# Tuning a minibinder against a Bacteroidota GIY-YIG nuclease

The starting design is a 94-residue minibinder that lays its third and fourth helices across the strands and neighboring helices of a GIY-YIG nuclease family protein from Bacteroidota. Every structure here is a prediction, and every binding outcome is inferred from those predictions, with nothing measured.

Target sequence: MYFAYVIQCINFPDYFYKGHCENLEVRLKQHNSLKTKSNKHYAPFRIVYFEPFDTRDQAILKEKYWKTGAGRRYLQKILITVP

Starting binder: DSEEEAIARAFSSGDVPKAKKFMEKLFPKHKKKIRSTFDIFDRLAKVQEAAAPGLSPEESYRLNRHLFSNIFYNLYDRLKADDDDDDDDDDDDG

Co-folded model of the target and the binder:
């Protein structure tokens, strides 16, 4: 089982990262342990959304969608309902 | 009472096992996916409580409740759409 996920920087609430993985718990720990080069300056993070998929390609497609304008608007609508 | 109201009532109770059972009853074809998603949410909530510095317990509870609602409304919508696509034998274009 694969996941597309969105994490939010706790100290910079407007900063979001979108990715995919096989294990959400391990991936979140990697982001928070400063092991990822792209995100090391924005730790700590929390997961604010995820969707499960049967295949890696499906999770990658969802991640790509969230990086488009339409996908970003969808996520903004969901994240706005989080005060 | 509409189906949406029943779902909202189940989620607003904060009773995760009750919401899980309700979803499994609505979508028996997808029990494994529902079960896996609930299990992952439960484990993730525990990991974030242990590893999410800078949030009070009250803030953490509110965010987990909102996260829960968003994930399961999205899952509901996806599973409902999938069930609608399977109904080709009695397709009435009325």
């Amino acid at each position: 089982m694969y996941f597309a996920y969105v994490i939010q920087c706790i100290n910079f609430p407007d900063y979001f990262y979108k990715g995919h993985c096989e294990n959400l718990e391990v991936r979140l720990k990697q982001h928070n342990s400063l092991k990822t080069k792209s995100n090391k300056h924005y730790a700590p993070f929390r997961i604010v959304y995820f969707e499960p998929f049967d295949t890696r390609d499906q999770a990658i497609l969802k991640e790509k969608y969230w990086k488009t304008g339409a996908g970003r608007r969808y996520l903004q609508k969901i994240l706005i309902t989080v005060p | 009472d509409s189906e949406e109201e029943a779902i909202a009532r189940a989620f607003s109770s904060g009773d995760v096992p009750k919401a899980k059972k309700f979803m499994e009853k609505l979508f028996p074809k997808h029990k494994k996916k529902i079960r896996s998603t609930f299990d992952i949410f439960d484990r993730l909530a525990k990991v974030q409580e242990a590893a999410a510095p800078g949030l009070s317990p009250e803030e953490s509870y509110r965010l987990n409740r909102h996260l829960f609602s968003n994930i399961f409304y999205n899952l509901y919508d996806r599973l409902k759409a999938d069930d609608d696509d399977d109904d080709d034998d009695d397709d009435d274009d009325g």

The middle of the interface is largely hydrophobic. Binder residues Thr37, Ile40, Leu44 and Ile71 gather around the target's Phe50, while binder Leu67 rests on target Val48.

Polar contacts surround this patch. From helix 3, Lys33 and Arg43 form salt bridges with target Asp54 and Glu25, respectively, and Gln48 hydrogen-bonds to the backbone of target Ile47. From helix 4, His66 hydrogen-bonds to target Thr81, Asn74 does the same with target Tyr49 and Glu51, and Arg78 pairs with that glutamate. Each mutant is built on the best design so far, the incumbent, and compared with it.

## 1. Q48N

Q48N ranks level with the starting design and is not kept. The binder's Gln48 touches target Leu28, Arg46 and Ile47. Asparagine, one methylene shorter, gives up the packing against Leu28 and Ile47 but still meets Arg46 and hydrogen-bonds to the Ile47 backbone. Elsewhere, binder Ala52 picks up target Ile10, and binder His66 loses a hydrogen bond to target Thr81. Either amide seems able to serve this strand.

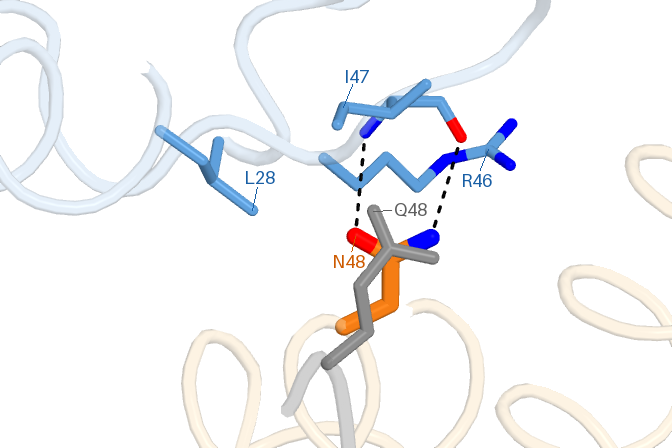
Q48N beside target Leu28, Arg46 and Ile47, with the old side chain in gray, the new one in orange and target residues in blue. Only one of the repeated predictions is pictured each time, with dashes for its possible hydrogen bonds; the discussion ignores those that don't recur across predictions.

## 2. N74D

N74D is computed to be unfavorable, so asparagine stays. On helix 4, Asn74 lies against target Tyr49 and Glu51 and hydrogen-bonds to both. The mutant cannot be placed reliably, so any explanation rests on chemistry. Aspartate has nearly the same shape, but it lacks the amide's hydrogen-bond donor and would bring a negative charge close to Glu51.

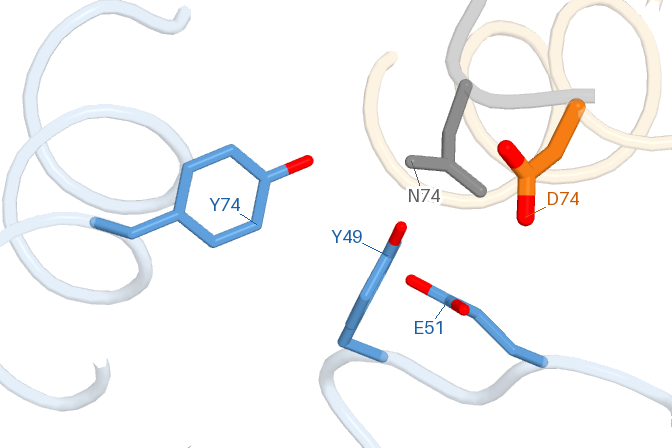
N74D with target Tyr49, Glu51 and Tyr74.

## 3. L63K

The predicted effect of L63K is neutral, and the incumbent stands. Leu63 on helix 4 leans on target Arg46, and lysine puts a like charge beside that arginine. Meanwhile, binder Asn70 gains a hydrogen bond to the backbone of target Ile78, and binder His66 loses one to target Thr81. Two long, flexible side chains may have enough freedom to soften the repulsion.

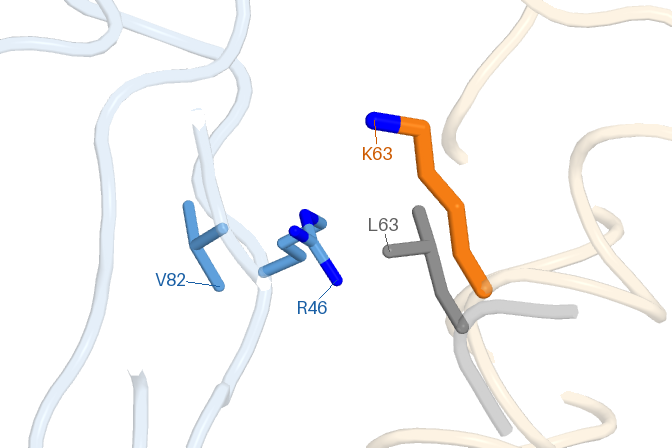
L63K with target Arg46 and Val82.

## 4. R43K

R43K leaves the ranking about where it was and is not adopted. Arg43 on helix 3 forms a salt bridge with target Glu25, whereas lysine simply lies against that residue. The exact bridge geometry appears dispensable, perhaps because a positive charge remains near the carboxylate.

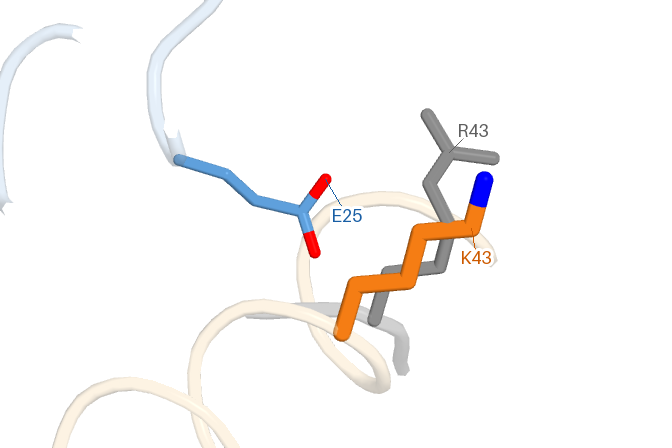
R43K next to target Glu25.

## 5. K33R

K33R brings neither a predicted gain nor a loss, so lysine remains. The salt bridge from Lys33 on helix 3 to target Asp54 disappears, and arginine finds no lasting partner. Binder Val47 and Leu63 pick up target Lys29 and Ile10, respectively, while binder His66 drops a hydrogen bond to target Thr81. The bridge to Asp54 probably contributes little, as is common for exposed ion pairs.

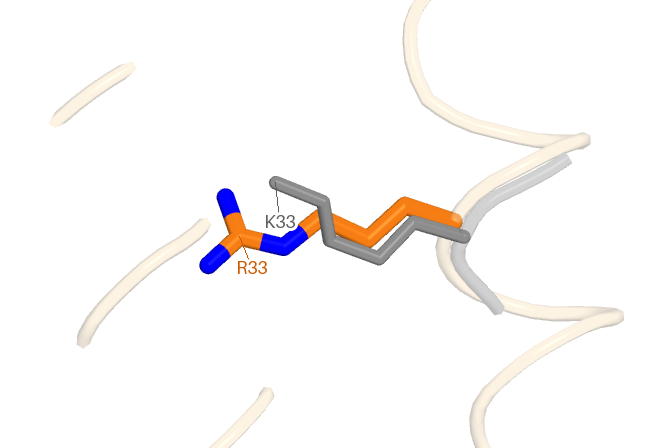
K33R with the old binder superimposed on the new pose and no target residue near enough to draw.

## 6. R43M

R43M ranks lower and is dropped. Methionine keeps much of the length of the binder's Arg43 but cannot form its salt bridge to target Glu25, and the mutant has no dependable pose. Since lysine is tolerated here, the likeliest reading is that positive charge matters more than which side chain supplies it.

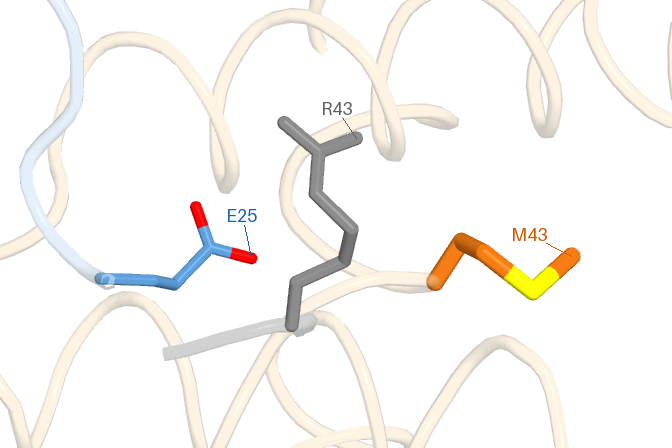
R43M near target Glu25, with the mutant superimposed on the earlier design's pose.

## 7. T37A

T37A is computed to be roughly neutral, and threonine is retained. Thr37 on helix 3 touches target Phe50, and alanine removes both its hydroxyl and its methyl branch. The mutant's placement is uncertain, so the contacts cannot explain why the ranking holds.

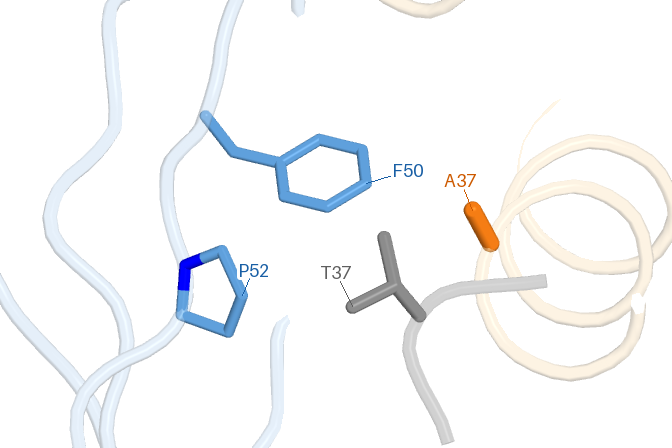
T37A with target Phe50 and Pro52.

## 8. V47A

With V47A the design ranks about the same, leaving the incumbent in place. Val47 on helix 3 sits against Glu25 and Leu28 of a target helix, while alanine makes no consistent contact. Binder Leu67 gains target Tyr49, and binder His66 loses packing and a hydrogen bond with target Thr81. Valine apparently adds little here, or the shift elsewhere makes up for it.

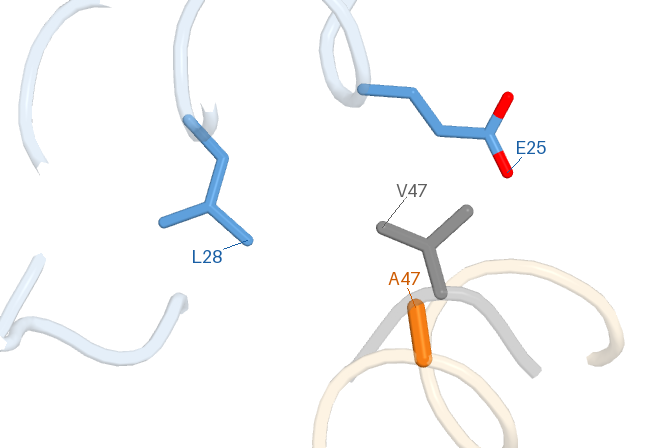
V47A facing target Glu25 and Leu28.

## 9. T37N+N74L

T37N+N74L is a predicted loss, and neither mutation is kept. In the incumbent, binder Thr37 touches target Phe50 and binder Asn74 hydrogen-bonds to target Tyr49 and Glu51. Neither replacement can be positioned with confidence. The pair puts a more polar group beside an aromatic ring and a pure hydrocarbon beside a carboxylate. Either could be costly, and this mutant does not separate them.

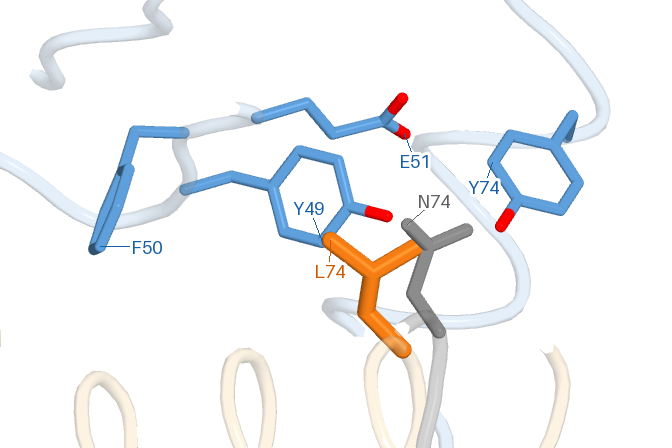
N74L with target Tyr49, Phe50, Glu51 and Tyr74.

## 10. N74Q

N74Q ranks higher and becomes the incumbent. The binder's Gln74 gives up asparagine's hydrogen bonds to target Tyr49 and Glu51. It stays against Tyr49 and reaches a target helix, where it touches Ile78 and hydrogen-bonds to the target's own Tyr74.

Nearby, binder His66 shifts its packing from target Thr81 to Ile80, losing a hydrogen bond, and binder Asn70 bonds to the Ile80 backbone. Binder Val47 also gains target Lys29. Taken with the aspartate and leucine mutants, this suggests that the site suits a neutral amide and that extra reach helps.

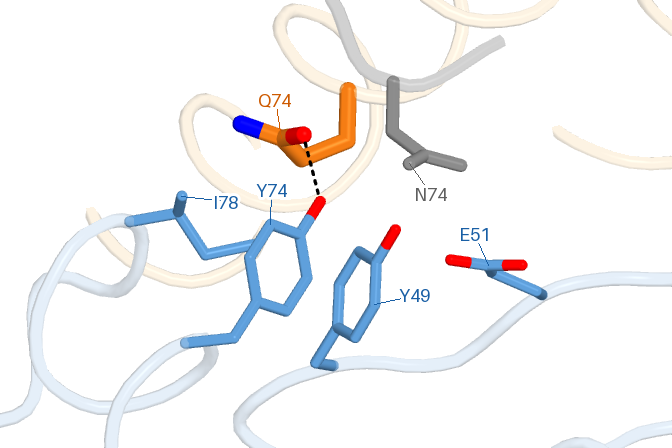
N74Q among target Tyr49, Glu51, Tyr74 and Ile78.

## 11. R62T+N70F

The predicted effect of R62T+N70F is strongly negative, and the pair is discarded. Both positions are on helix 4. Arg62 only grazes target Pro83, but Asn70 hydrogen-bonds to the backbone of target Val48 and Ile80 and nestles against Leu79 and Ile80.

No trustworthy pose emerges for the mutant. Phenylalanine is the natural suspect, since it adds bulk and cannot satisfy those backbone groups. However, R62T removes a charge at the same time, so the blame cannot be assigned.

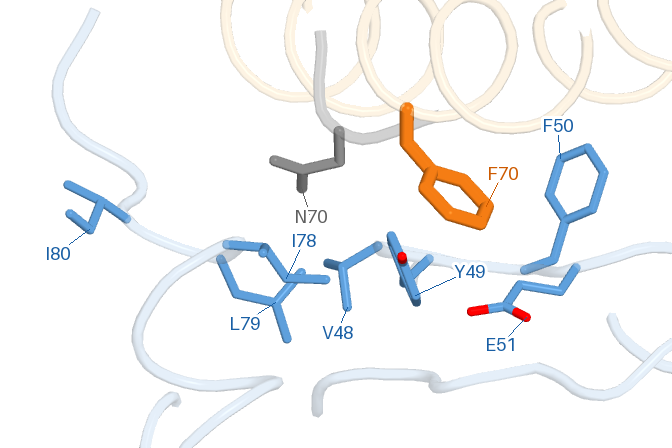
N70F with target Val48, Tyr49, Phe50, Glu51, Ile78, Leu79 and Ile80.

## 12. K33M+I71V

K33M+I71V is computed to be favorable, and both mutations join N74Q in the incumbent. Beforehand, binder Lys33 has no stable target partner, whereas methionine settles against target Met1 and Pro52. On helix 4, Val71 keeps isoleucine's contacts with target Tyr49 and Phe50 using a smaller side chain.

Binder Ile40, Phe41 and Leu67 gain contacts with target Leu24, Phe50 and Tyr49, respectively. In exchange, binder Leu63 leaves target Pro83, and binder Asn70 loses target Leu79 and its bond to the Val48 backbone. Closer hydrophobic packing plausibly explains the result, but the credit belongs to the pair.

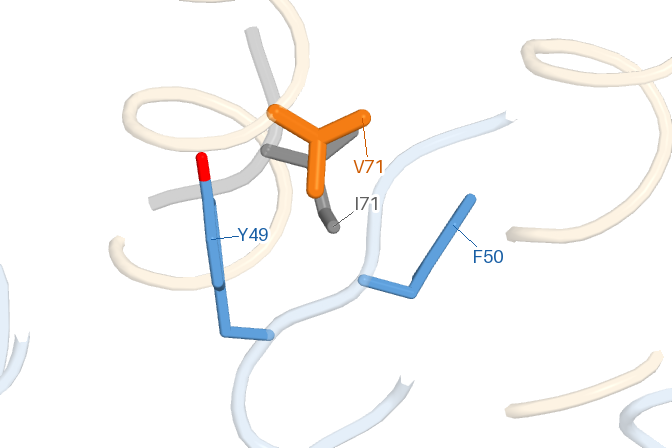
I71V against target Tyr49 and Phe50.

## 13. Q48N

On the new background, Q48N again makes no appreciable predicted difference and is set aside. Here binder Gln48 touches only target Arg46. Asparagine keeps that contact and adds a hydrogen bond to the backbone of target Ile47. Such a bond need not pay off, since it may only replace one made with water.

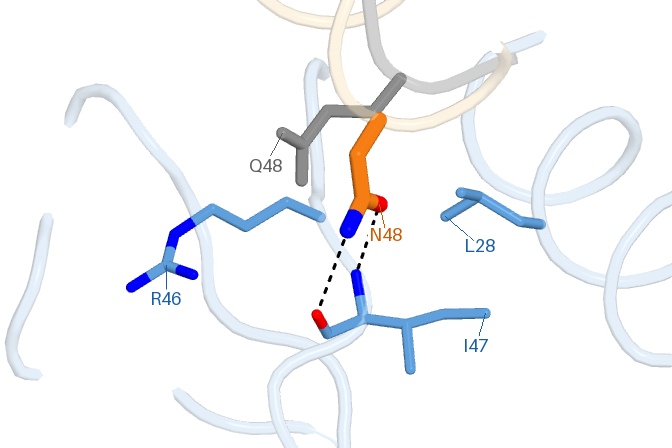
Q48N with target Leu28, Arg46 and Ile47.

## 14. M33Y+H66L

M33Y+H66L ranks lower, so the binder keeps Met33 and His66. Tyr33 preserves methionine's contacts with target Met1 and Pro52, adds Phe53, and hydrogen-bonds to the backbone of Pro52 and Phe53. On helix 4, Leu66 touches target Val82 where histidine touches Ile80.

The cost may lie elsewhere: binder Phe41 and Leu67 both lose target Phe50, and binder Val47 loses target Leu28. New contacts at the edge seem not to repay a looser center, though either mutation could be responsible.

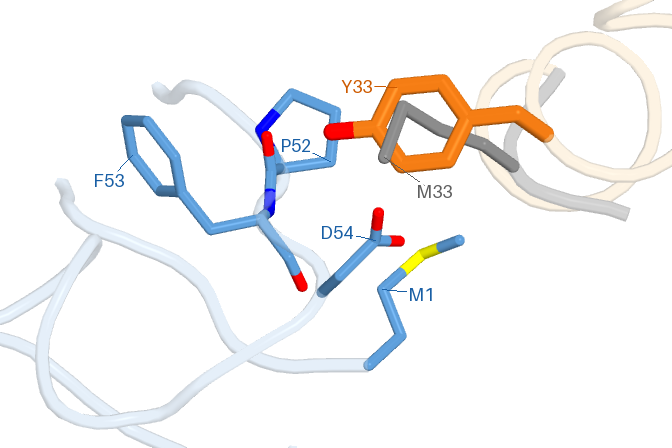
M33Y with target Met1, Pro52, Phe53 and Asp54.

## 15. V47L+Q48N

V47L+Q48N gives a predicted gain, and both mutations are carried forward. On helix 3, Leu47 meets the same target residues as valine: Glu25, Leu28 and Lys29. Its neighbor Asn48 stays on target Arg46 and adds the hydrogen bond to the Ile47 backbone.

Q48N alone is neutral on this same incumbent, which points to leucine, by itself or together with the shorter amide. With alanine and valine ranking alike earlier, it may take leucine's length to fit snugly against the target helix.

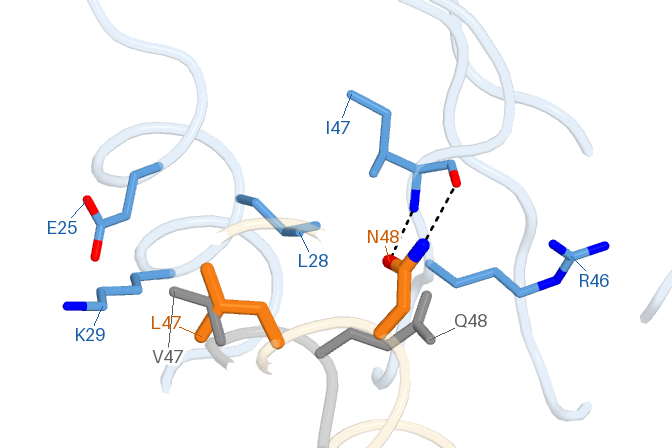
V47L+Q48N with target Glu25, Leu28, Lys29, Arg46 and Ile47.

## 16. F41Y

F41Y has a positive predicted effect and enters the incumbent. Phe41 on helix 3 has no persistent target contact at this stage, and tyrosine only brushes target Phe50, which hardly explains the result. Around it, binder Ile40, Leu44 and Asn48 gain packing with target Glu25, Leu28 and Ile47, respectively, while binder Arg78 loses its salt bridge to target Glu51. The added hydroxyl may act indirectly, by changing how helix 3 is seated.

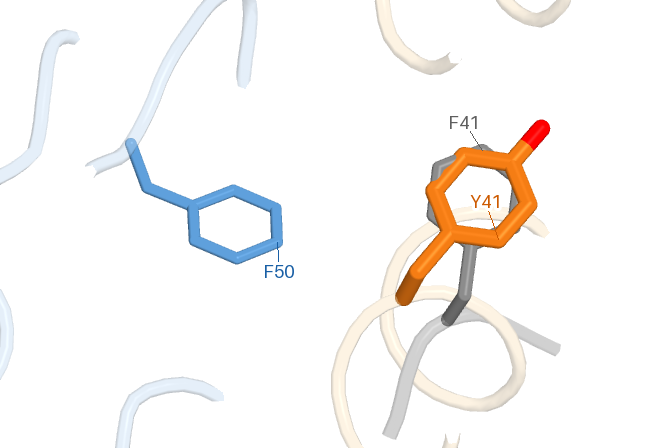
F41Y near target Phe50.

## 17. L44I

L44I ranks on a par with the incumbent, so leucine stays. Leu44 on helix 3 contacts target Leu24, Leu28, Ile47 and Phe50, and isoleucine retains only Leu24 and Ile47. Binder Asn48 also loses its packing with target Ile47, while binder His66 gains a hydrogen bond to the backbone of target Thr81. The site appears to accept either aliphatic shape.

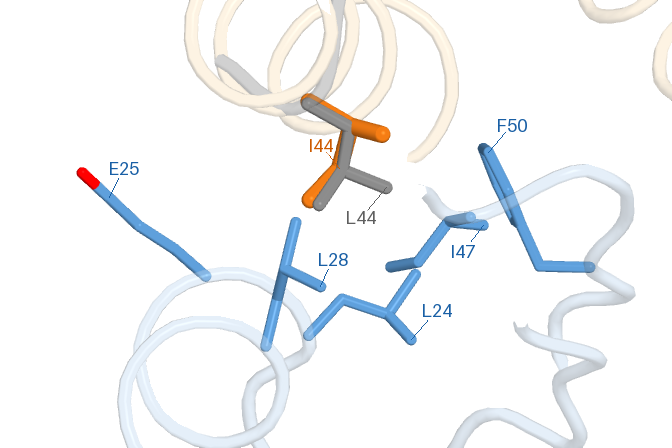
L44I among target Leu24, Glu25, Leu28, Ile47 and Phe50.

## The resulting design

The best design overall is mutant 16, which carries K33M+F41Y+V47L+Q48N+I71V+N74Q. It ranks far higher than the starting design, and its interface is predicted with confidence.

Final binder: DSEEEAIARAFSSGDVPKAKKFMEKLFPKHKKMIRSTFDIYDRLAKLNEAAAPGLSPEESYRLNRHLFSNVFYQLYDRLKADDDDDDDDDDDDG

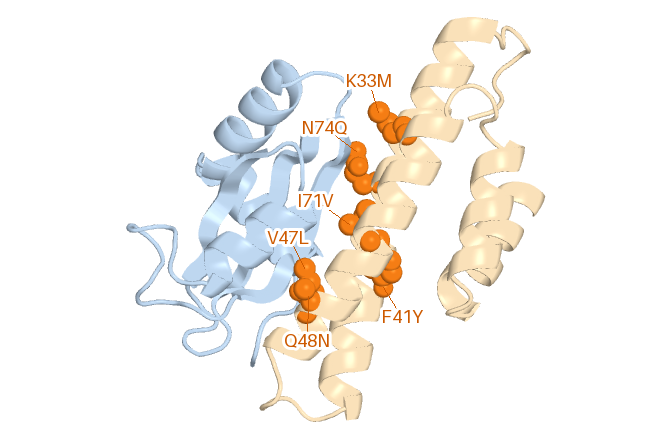
The whole final complex, with the target in pale blue, the binder in pale orange and side chains that differ from the start as orange spheres.

## What this target wants from a binder

The predictions favor a hydrophobic center over the target strand running from Ile47 to Phe50 and the adjacent Leu24 and Leu28. Binder Thr37, Ile40, Leu44, Leu67 and Val71 supply it, with alanine tolerated at 37 and isoleucine at 44. Binder Leu47, favored alongside Asn48, covers the target helix, while Asn48 bonds to the strand backbone. Binder Met33, favored together with Val71, extends the packing to target Met1, Pro52 and Phe53. Tyrosine is preferred to phenylalanine at binder position 41, despite little direct contact.

Around that center, the predictions favor a positive residue at binder position 43, opposite target Glu25, and a neutral amide at 74, preferably glutamine. Its partners vary, and in the final model it rests against target Glu51. Binder Asn70, which ends up bonded to the backbone of target Ile78, also looks worth preserving.

The single changes to avoid on the binder are aspartate at 74 and uncharged methionine at 43. The pairs T37N+N74L, M33Y+H66L and especially R62T+N70F are also predicted losses. Extra hydrogen bonds at the edge look like a poor trade when the modelled packing around target Phe50 and Leu28 loosens.